# Interface mutations in a nanobody designed against DNA recombination-mediator protein A

The starting design is a 119-residue nanobody modelled against two helices and the adjoining loops and strands of DNA recombination-mediator protein A from Actinomycetes.

Target sequence: MTTIAVTGHMDLAESTVPLVQEELRDLLRDHQGDLVGVTCLARGSDTLFAEAVVEAGGRLVVILPSRDYRQAKVKPDHAPAFDRLAAAAEVVTMPYDTANRAAYEAANGELLKRADRLVAVWDGAPPSGKGGGTADTVEQARSAGVPVDVIWPRDARRGS

Starting nanobody, numbered sequentially rather than by antibody convention: EVQLLESGGGEVQPGGSLRLSCAASGFTSRTLASSWYRQAPGKQREWVSHIYRGGGTLYAESVKGRFTISRDNAKNTLYLQMSSLRAEDTAVYYCARLYVSGGELEVVWGQGTLVTVKP

The two are predicted to dock like this:
């Protein structure tokens, strides 16, 4: 059994999505039959990873920072994908009522505690200073001795 | 269109056993996961178990060691074997299926079957 956690940008350019999907499929192919994916199921990278995990036949674990996360932080345009994937996942909710900075940090900690390795869909940008972002999670993983696989395809772009 | 129909619910004494079935009908090109959920009166729907395309299973902590999820792909049927039943297991039990249709992920739910464990 191999547990792979994900972190990554939420704001992937539309042209980047299929490039990231292909690299995720390639990475996960070596873990078929005994794969557990762990994600916070944010939009963008987390969702692409969760989809790739279930397509590969893996089990899915979703870490929610807080009890109110779904109603407070999951926006209408992301809600259908979130709800469909969460319905096929073990959902673990951190012991916070609201999704504050401490709650996000606790969720990242739980995600890394479970992981044998981390996949980061990440352009290499430094931390924003707000905490709980992709760069922060990569730094935490490296400090904890969790191997990190960085995915950023040659022509990948953020945003629009 | 995929439809799910649960059966096998009923009344049982504490410590008893029941086997729930969930029959699927309609064409599905790929099923990625199948699940059991339950909803007790006045409570939110809660997860019970998943079985994934690769054969792996996950269980809620409250049912581990007492419930077993399984499937029969030839009959397109999902099962939940429940044993050592307790009053708190009283609920309407629902099955769900995550599948691919037209290149998109979809979820379908059954209508539910009632399990009553007498106090």
């Amino acid at each position: 059994m191999t547990t792979i956690a994900v972190t990554g940008h939420m704001d992937l350019a539309e042209s980047t999505v299929p490039l990231v999907q292909e690299e995720l499929r390639d990475l996960l192919r070596d873990h078929q039959g005994d794969l557990v994916g762990v994600t916070c199921l944010a939009r963008g990278s987390d969702t692409l990873f969760a989809e790739a995990v279930v397509e590969a036949g893996g089990r899915l674990v979703v870490i929610l920072p807080s009890r109110d996360y779904r109603q407070a932080k999951v926006k209408p345009d992301h809600a259908p994908a979130f709800d469909r994937l969460a319905a096929a996942a073990e959902v673990v909710t951190m012991p916070y009522d609201t999704a504050n900075r401490a709650a996000y940090e606790a969720a990242n900690g739980e995600l890394l505690k479970r992981a044998d390795r981390l996949v980061a869909v990440w352009d290499g940008a430094p931390p924003s200073g707000k905490g709980g972002g992709t760069a922060d999670t990569v730094e935490q993983a490296r400090s904890a001795g969790v191997p990190v696989d960085v995915i950023w395809p040659r022509d990948a772009r953020r945003g629009s | 269109e995929v439809q799910l129909l649960e059966s096998g619910g009923g009344e049982v004494q504490p410590g008893g056993s029941l086997r729930l079935s969930c029959a699927a009908s309609g064409f599905t090109s790929r099923t990625l996961a199948s699940s059991w959920y339950r909803q007790a009166p006045g409570k939110q729907r809660e997860w019970v178990s998943h079985i994934y395309r690769g054969g792996g299973t996950l269980y809620a902590e409250s049912v581990k060691g007492r419930f077993t999820i399984s499937r029969d792909n030839a009959k397109n049927t999902l099962y939940l074997q429940m044993s050592s039943l307790r009053a708190e297991d009283t609920a309407v039990y629902y099955c769900a299926r995550l599948y691919v249709s037209g290149g998109e992920l979809e979820v379908v739910w059954g209508q539910g079957t009632l399990v009553t464990v007498k106090p």

The nanobody's CDR1 meets target Val54 and Glu55, while CDR2 hydrogen-bonds to exposed backbone around target Gly57 and Ala88. CDR3 lies over target Glu51, Arg84 and Leu85, and framework Tyr37 and Trp47 rest on target Ala87 and Glu90, respectively.

All structures and binding changes are computational predictions, unconfirmed by experiment. Each nanobody mutant is made from, and compared with, the best design so far, called the reference.

## 1. Ala33→Val

Ala33→Val in CDR1 is predicted to impair binding. Alanine only grazes target Ala88, whereas valine packs against it and Val54. However, nanobody Tyr52 loses its own packing on Ala88, which may outweigh the gain.

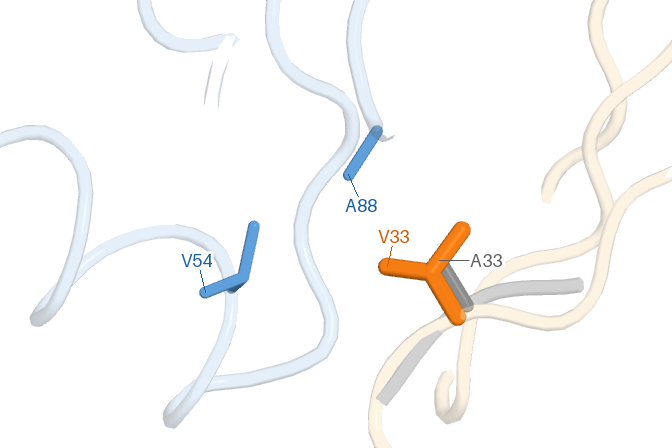
Ala33→Val near Val54 and Ala88, with the old side chain gray, the new one orange and target residues blue. These views use one predicted model apiece and draw its polar contacts as dashes; the description keeps to bonds found in a majority of the models.

## 2. Arg30→Tyr

Computed binding goes down sharply with Arg30→Tyr. The CDR1 arginine forms a salt bridge with target Glu55, which neutral tyrosine cannot reproduce. That loss is a plausible cause, although the mutant cannot be placed reliably.

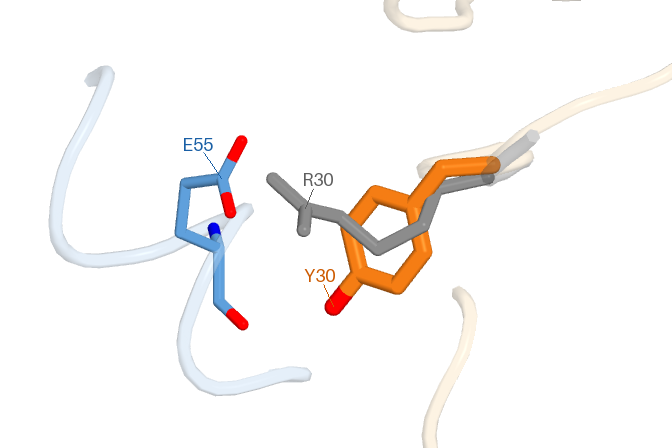
Arg30→Tyr near target Glu55, overlaid on the reference pose.

## 3. Arg53→Tyr and Gly54→Tyr

Together, Arg53→Tyr and Gly54→Tyr are expected to reduce affinity greatly. The original CDR2 residues hydrogen-bond to the backbone of target Glu55 and Gly57, respectively. No dependable pose emerges, perhaps because two rings crowd this close approach.

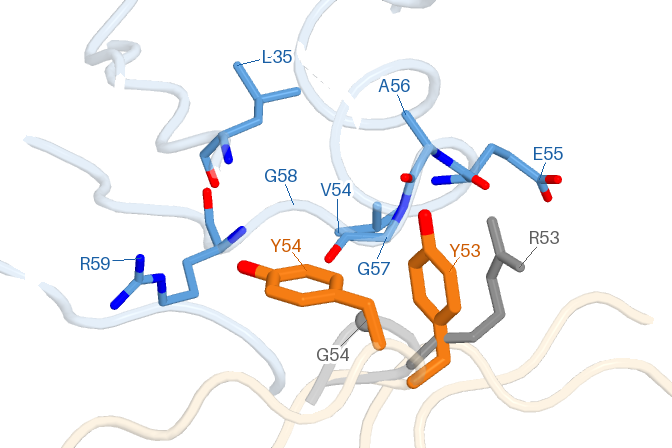
Arg53→Tyr and Gly54→Tyr near target Glu55 and Gly57, overlaid on the reference pose.

## 4. Leu58→Ala

Leu58→Ala in CDR2 is predicted to improve binding. Leucine lies against target Arg59, while alanine merely brushes Glu90, and the backbone of nanobody Thr57 gains a hydrogen bond to Arg59. Removing bulk may make room for that bond. This mutant becomes the reference.

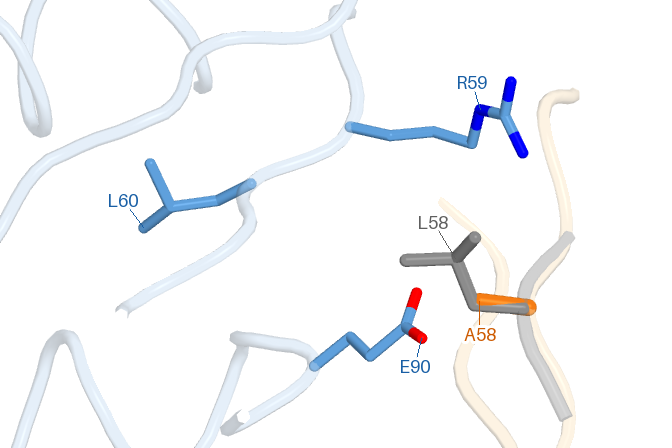
Leu58→Ala beside target Arg59, Leu60 and Glu90.

## 5. Arg30→Tyr and Val107→Glu

Pairing Arg30→Tyr with Val107→Glu is predicted to diminish binding severely, leaving the pose uncertain. The salt bridge to target Glu55 is forfeited, and a charge replaces the CDR3 valine resting on target Arg84 and Ala87. Since Arg30→Tyr is already damaging alone, the glutamate's share is unknown.

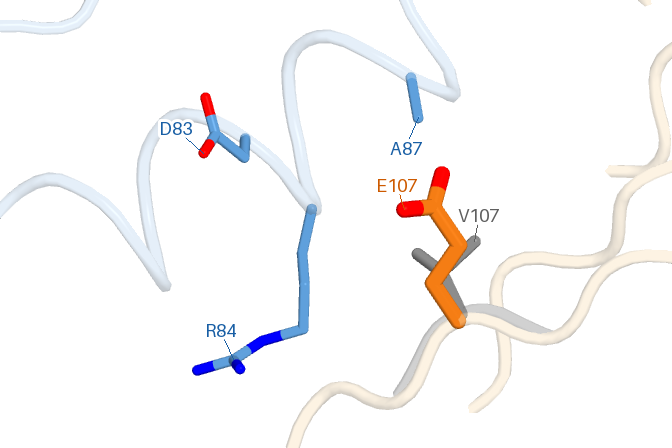
Val107→Glu near target Asp83, Arg84 and Ala87, overlaid on the reference pose.

## 6. Leu32→Ser and Gly54→Gln

With Leu32→Ser and Gly54→Gln, computed binding goes far down and no convincing complex forms. Serine lacks the nonpolar surface that CDR1 leucine lays over target Val54 and Glu55, while glutamine may strain the backbone bond to target Gly57. Either could be responsible.

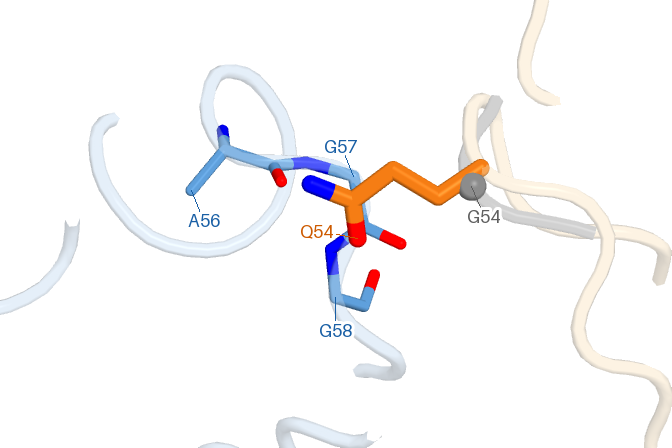
Gly54→Gln near target Ala56, Gly57 and Gly58, overlaid on the reference pose.

## 7. Leu105→Tyr and Val107→Glu

The CDR3 mutations Leu105→Tyr and Val107→Glu are expected to reduce affinity markedly. In the reference, Leu105 packs against target Glu51 and Leu85 and hydrogen-bonds through its backbone to Arg84, which Val107 also touches. The mutant sits differently: tyrosine meets target Met1, Thr3 and Arg114, and glutamate pairs with target Lys113 but approaches the like-charged Glu110. These contacts apparently compensate poorly for the original ones.

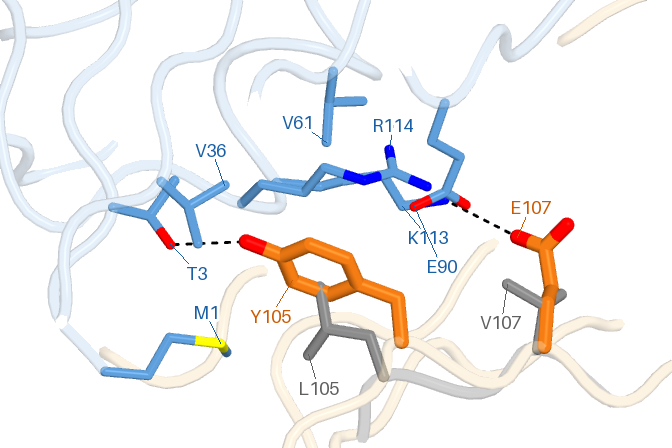
Leu105→Tyr and Val107→Glu near target Met1, Thr3, Lys113 and Arg114, with the reference overlaid on the new pose.

## 8. His50→Met and Leu105→Glu

His50→Met with Leu105→Glu is predicted to impair binding heavily, and the placement is unresolved. CDR2 histidine contacts target Ala88 and Ala89 and hydrogen-bonds to the latter's backbone, which methionine is ill equipped to do. Glutamate may also be repelled by target Glu51.

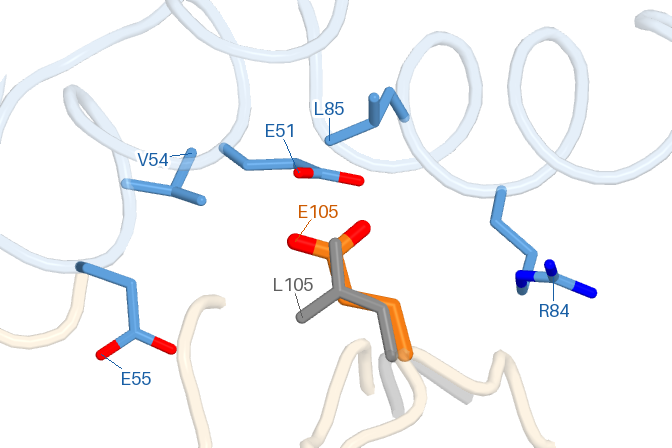
Leu105→Glu near target Glu51, Arg84 and Leu85, overlaid on the reference pose.

## 9. Tyr52→Trp and Gly56→Tyr

Computed binding goes down steeply for Tyr52→Trp with Gly56→Tyr. In the reference CDR2, Tyr52 lies against target Gly58, Arg59 and Ala88 and hydrogen-bonds to the backbone of Leu60 and Ala88, while Gly56 scarcely reaches Arg59. Added bulk or the missing hydroxyl at position 52 might explain why no reliable pose results.

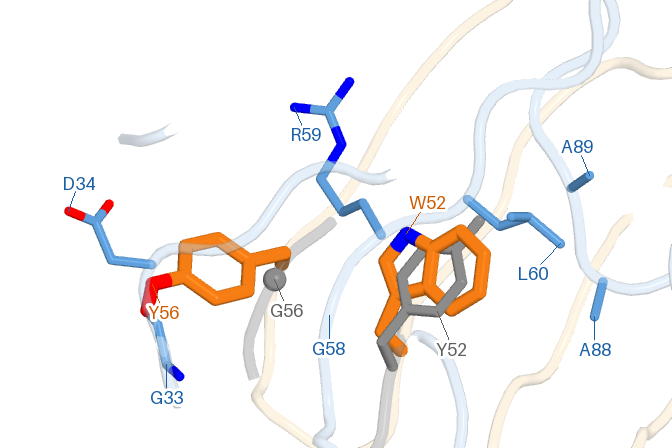
Tyr52→Trp and Gly56→Tyr beside target Gly58, Arg59, Leu60 and Ala88.

## 10. Leu105→Asp

On its own, Leu105→Asp is predicted to diminish binding greatly. A short, charged side chain replaces the leucine packed against target Glu51 and Leu85. The mutant's position is uncertain, but lost hydrophobic contact and repulsion from Glu51 are likely causes.

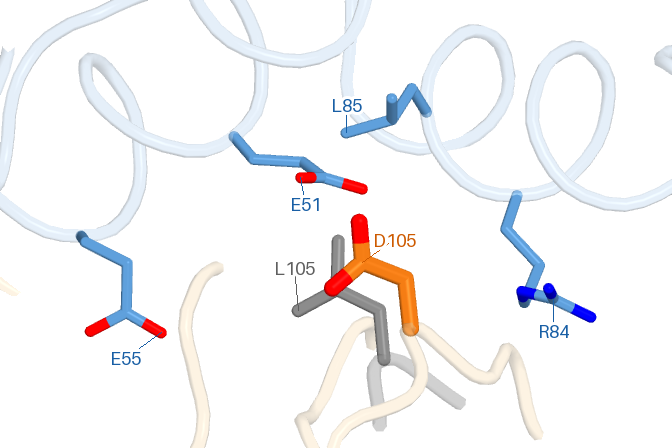
Leu105→Asp near target Glu51 and Leu85, overlaid on the reference pose.

## 11. Tyr52→Leu

A large reduction in affinity is expected from Tyr52→Leu, which yields no trustworthy complex. Leucine remains hydrophobic, but its side chain cannot hydrogen-bond to target Leu60 or Ala88. The site therefore seems to need tyrosine's hydroxyl, its flat ring, or both.

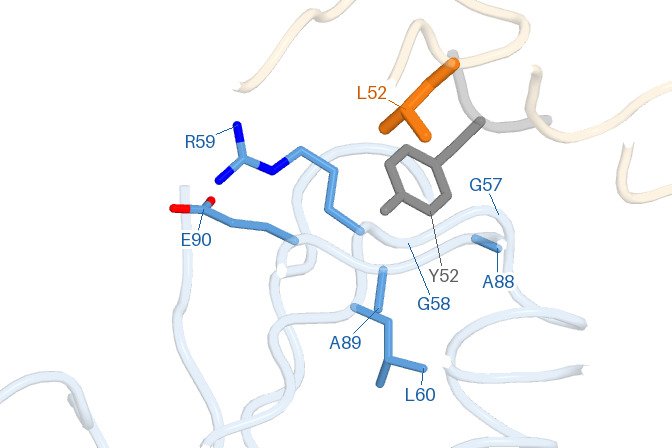
Tyr52→Leu beside target Arg59, Leu60 and Ala88.

## 12. Arg30→Pro and Leu32→Gln

Arg30→Pro with Leu32→Gln is predicted to impair binding severely. CDR1 gives up both its charge pairing with target Glu55 and the leucine covering target Val54, and proline may distort the loop. Without a credible pose or separate mutants, these effects cannot be disentangled.

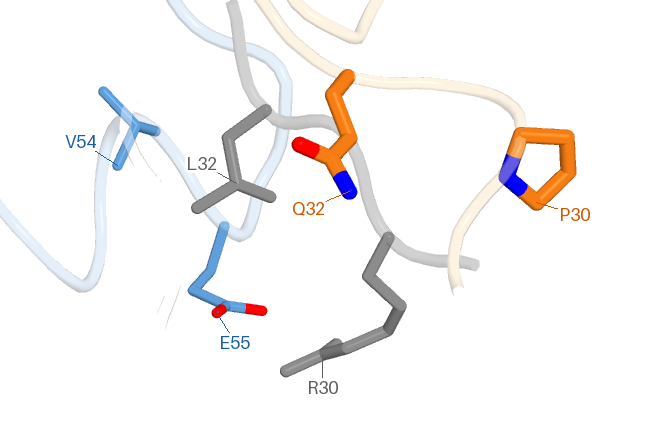
Arg30→Pro and Leu32→Gln near target Val54 and Glu55, overlaid on the reference pose.

## 13. Gly54→Arg and Leu105→Arg

Introducing Gly54→Arg and Leu105→Arg sends computed binding far down, with no clear placement. Although target Glu51 and Glu55 offer opposite charges, arginine may be too bulky for glycine's approach to target Gly57, or too polar to replace leucine against target Leu85.

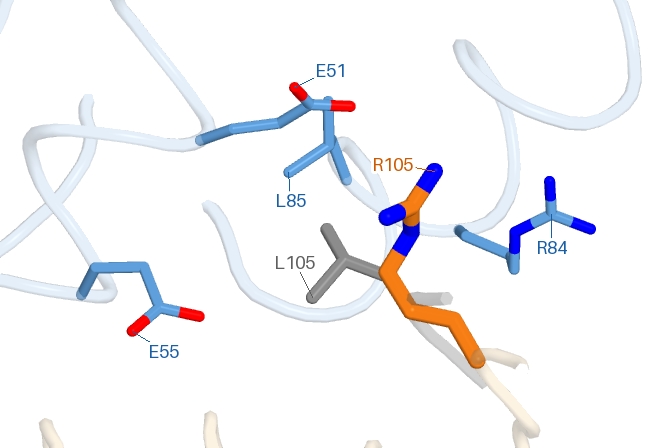
Leu105→Arg near target Glu51, Glu55, Arg84 and Leu85, overlaid on the reference pose.

## 14. Ala33→Val and Val107→Leu

Together, Ala33→Val and Val107→Leu are expected to enhance affinity. Val33 again packs against target Val54 and Ala88 at the expense of nanobody Tyr52's packing on Ala88. Leu107 keeps valine's partners, target Arg84 and Ala87, and may cover them more fully. Ala33→Val is unfavorable in the starting design, so the reversal could reflect Leu107, the Ala58 background or their combination; the contacts do not settle this. Both mutations enter the reference.

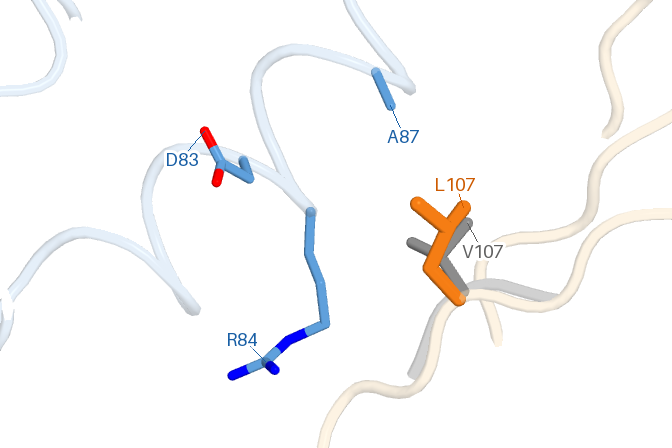
Val107→Leu beside target Asp83, Arg84 and Ala87.

## 15. Tyr52→Leu and Arg53→Asn

Tyr52→Leu with Arg53→Asn is predicted to diminish binding drastically, and the pose is ill defined. Tyrosine's bonds to the target backbone are again sacrificed, and shorter asparagine may miss arginine's contacts with target Glu55 and Gly57. Tyr52→Leu alone could account for the result.

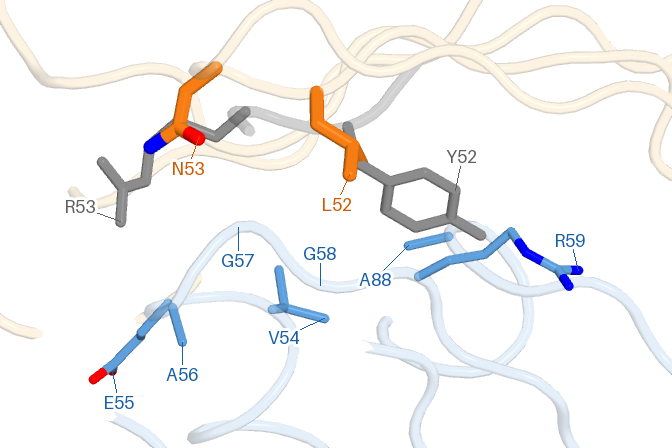
Tyr52→Leu and Arg53→Asn beside target Glu55, Gly57 and Ala88.

## 16. Gly54→Thr and Ala58→Tyr

Computed binding goes down with Gly54→Thr and Ala58→Tyr. Threonine, like glycine, hydrogen-bonds to the backbone of target Gly57, and also packs against it. Tyrosine trades alanine's contact with target Glu90 for Arg59. These contacts show no obvious defect, though loop strain or renewed bulk at position 58 may be costly.

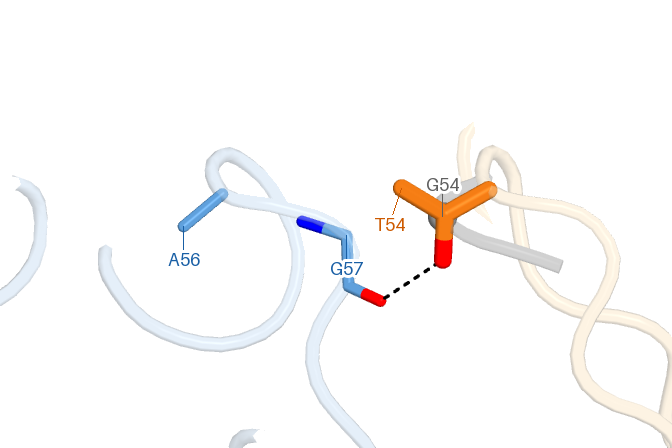
Gly54→Thr beside target Ala56 and Gly57.

## 17. Val100→Leu

Val100→Leu leaves predicted binding essentially unchanged. This CDR3 valine has no persistent target contact, and leucine only skims target Glu55, suggesting a peripheral position. The reference keeps valine.

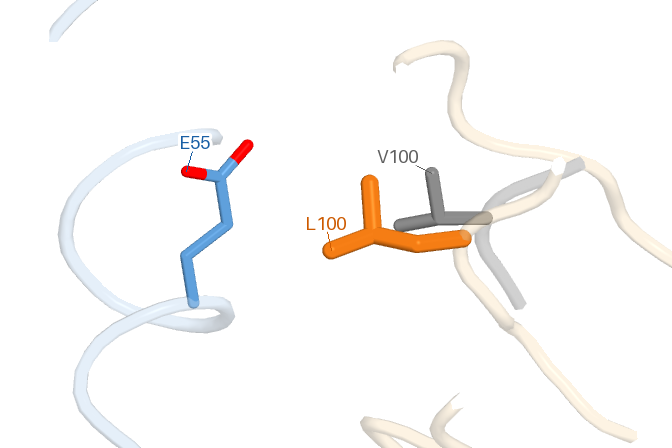
Val100→Leu beside target Glu55.

## 18. Gly56→Ser and Ala58→Thr

Affinity is expected to stay about the same with Gly56→Ser and Ala58→Thr. Serine firms up glycine's glancing contact with target Arg59, and position 58 shifts from target Glu90 to Arg59. These small polar residues seem tolerated together, but neither is carried forward.

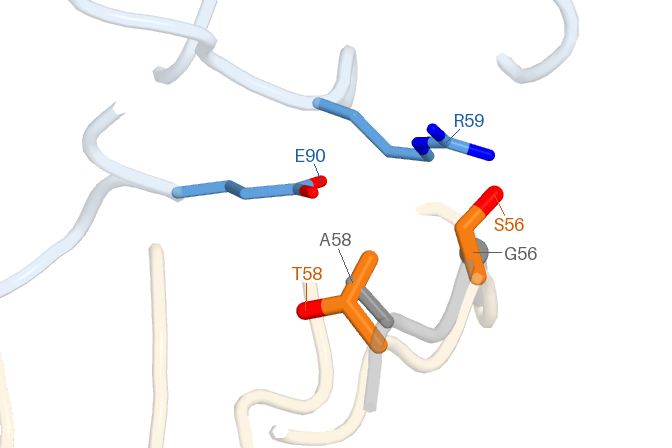
Gly56→Ser and Ala58→Thr beside target Arg59 and Glu90.

## The final design and the target's preferences

The best design is mutant 14, which carries Ala33→Val, Leu58→Ala and Val107→Leu. Its interface is modelled with confidence, and its computed binding is far better than that of the starting design.

Final sequence: EVQLLESGGGEVQPGGSLRLSCAASGFTSRTLVSSWYRQAPGKQREWVSHIYRGGGTAYAESVKGRFTISRDNAKNTLYLQMSSLRAEDTAVYYCARLYVSGGELELVWGQGTLVTVKP

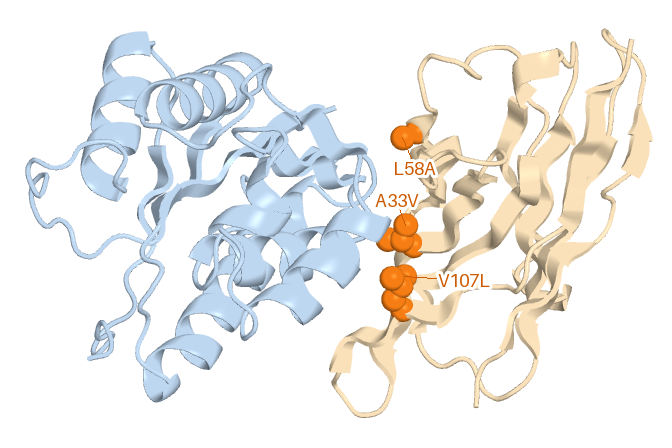
The final complex, with the target pale blue, the nanobody pale orange and the mutated side chains as orange spheres.

The predictions favor a nanobody that hydrogen-bonds to the target's exposed backbone through Tyr37, His50, Tyr52, Arg53 and Gly54. The case for tyrosine at 52 is clearest. Histidine at 50, arginine at 53 and glycine at 54 are changed only in double mutants, and framework Tyr37 and Trp47 are untested.

Around these bonds, the predictions favor aliphatic packing: Leu32 and Val33 over target Val54, Leu98 on Ala88, Leu105 against Glu51, and Leu107 across Arg84 and Ala87. Val33 and Leu107 are supported only as a pair alongside Ala58, where a small side chain appears preferable. Arg30 seems worth keeping, although its salt bridge is not among the final contacts.

The changes to avoid, by these predictions, are replacing Tyr52, putting tyrosine at 30 or placing a charge at 105, most clearly aspartate. The double mutants also argue, less directly, against bulk at 54 and polar side chains at 32 and 107.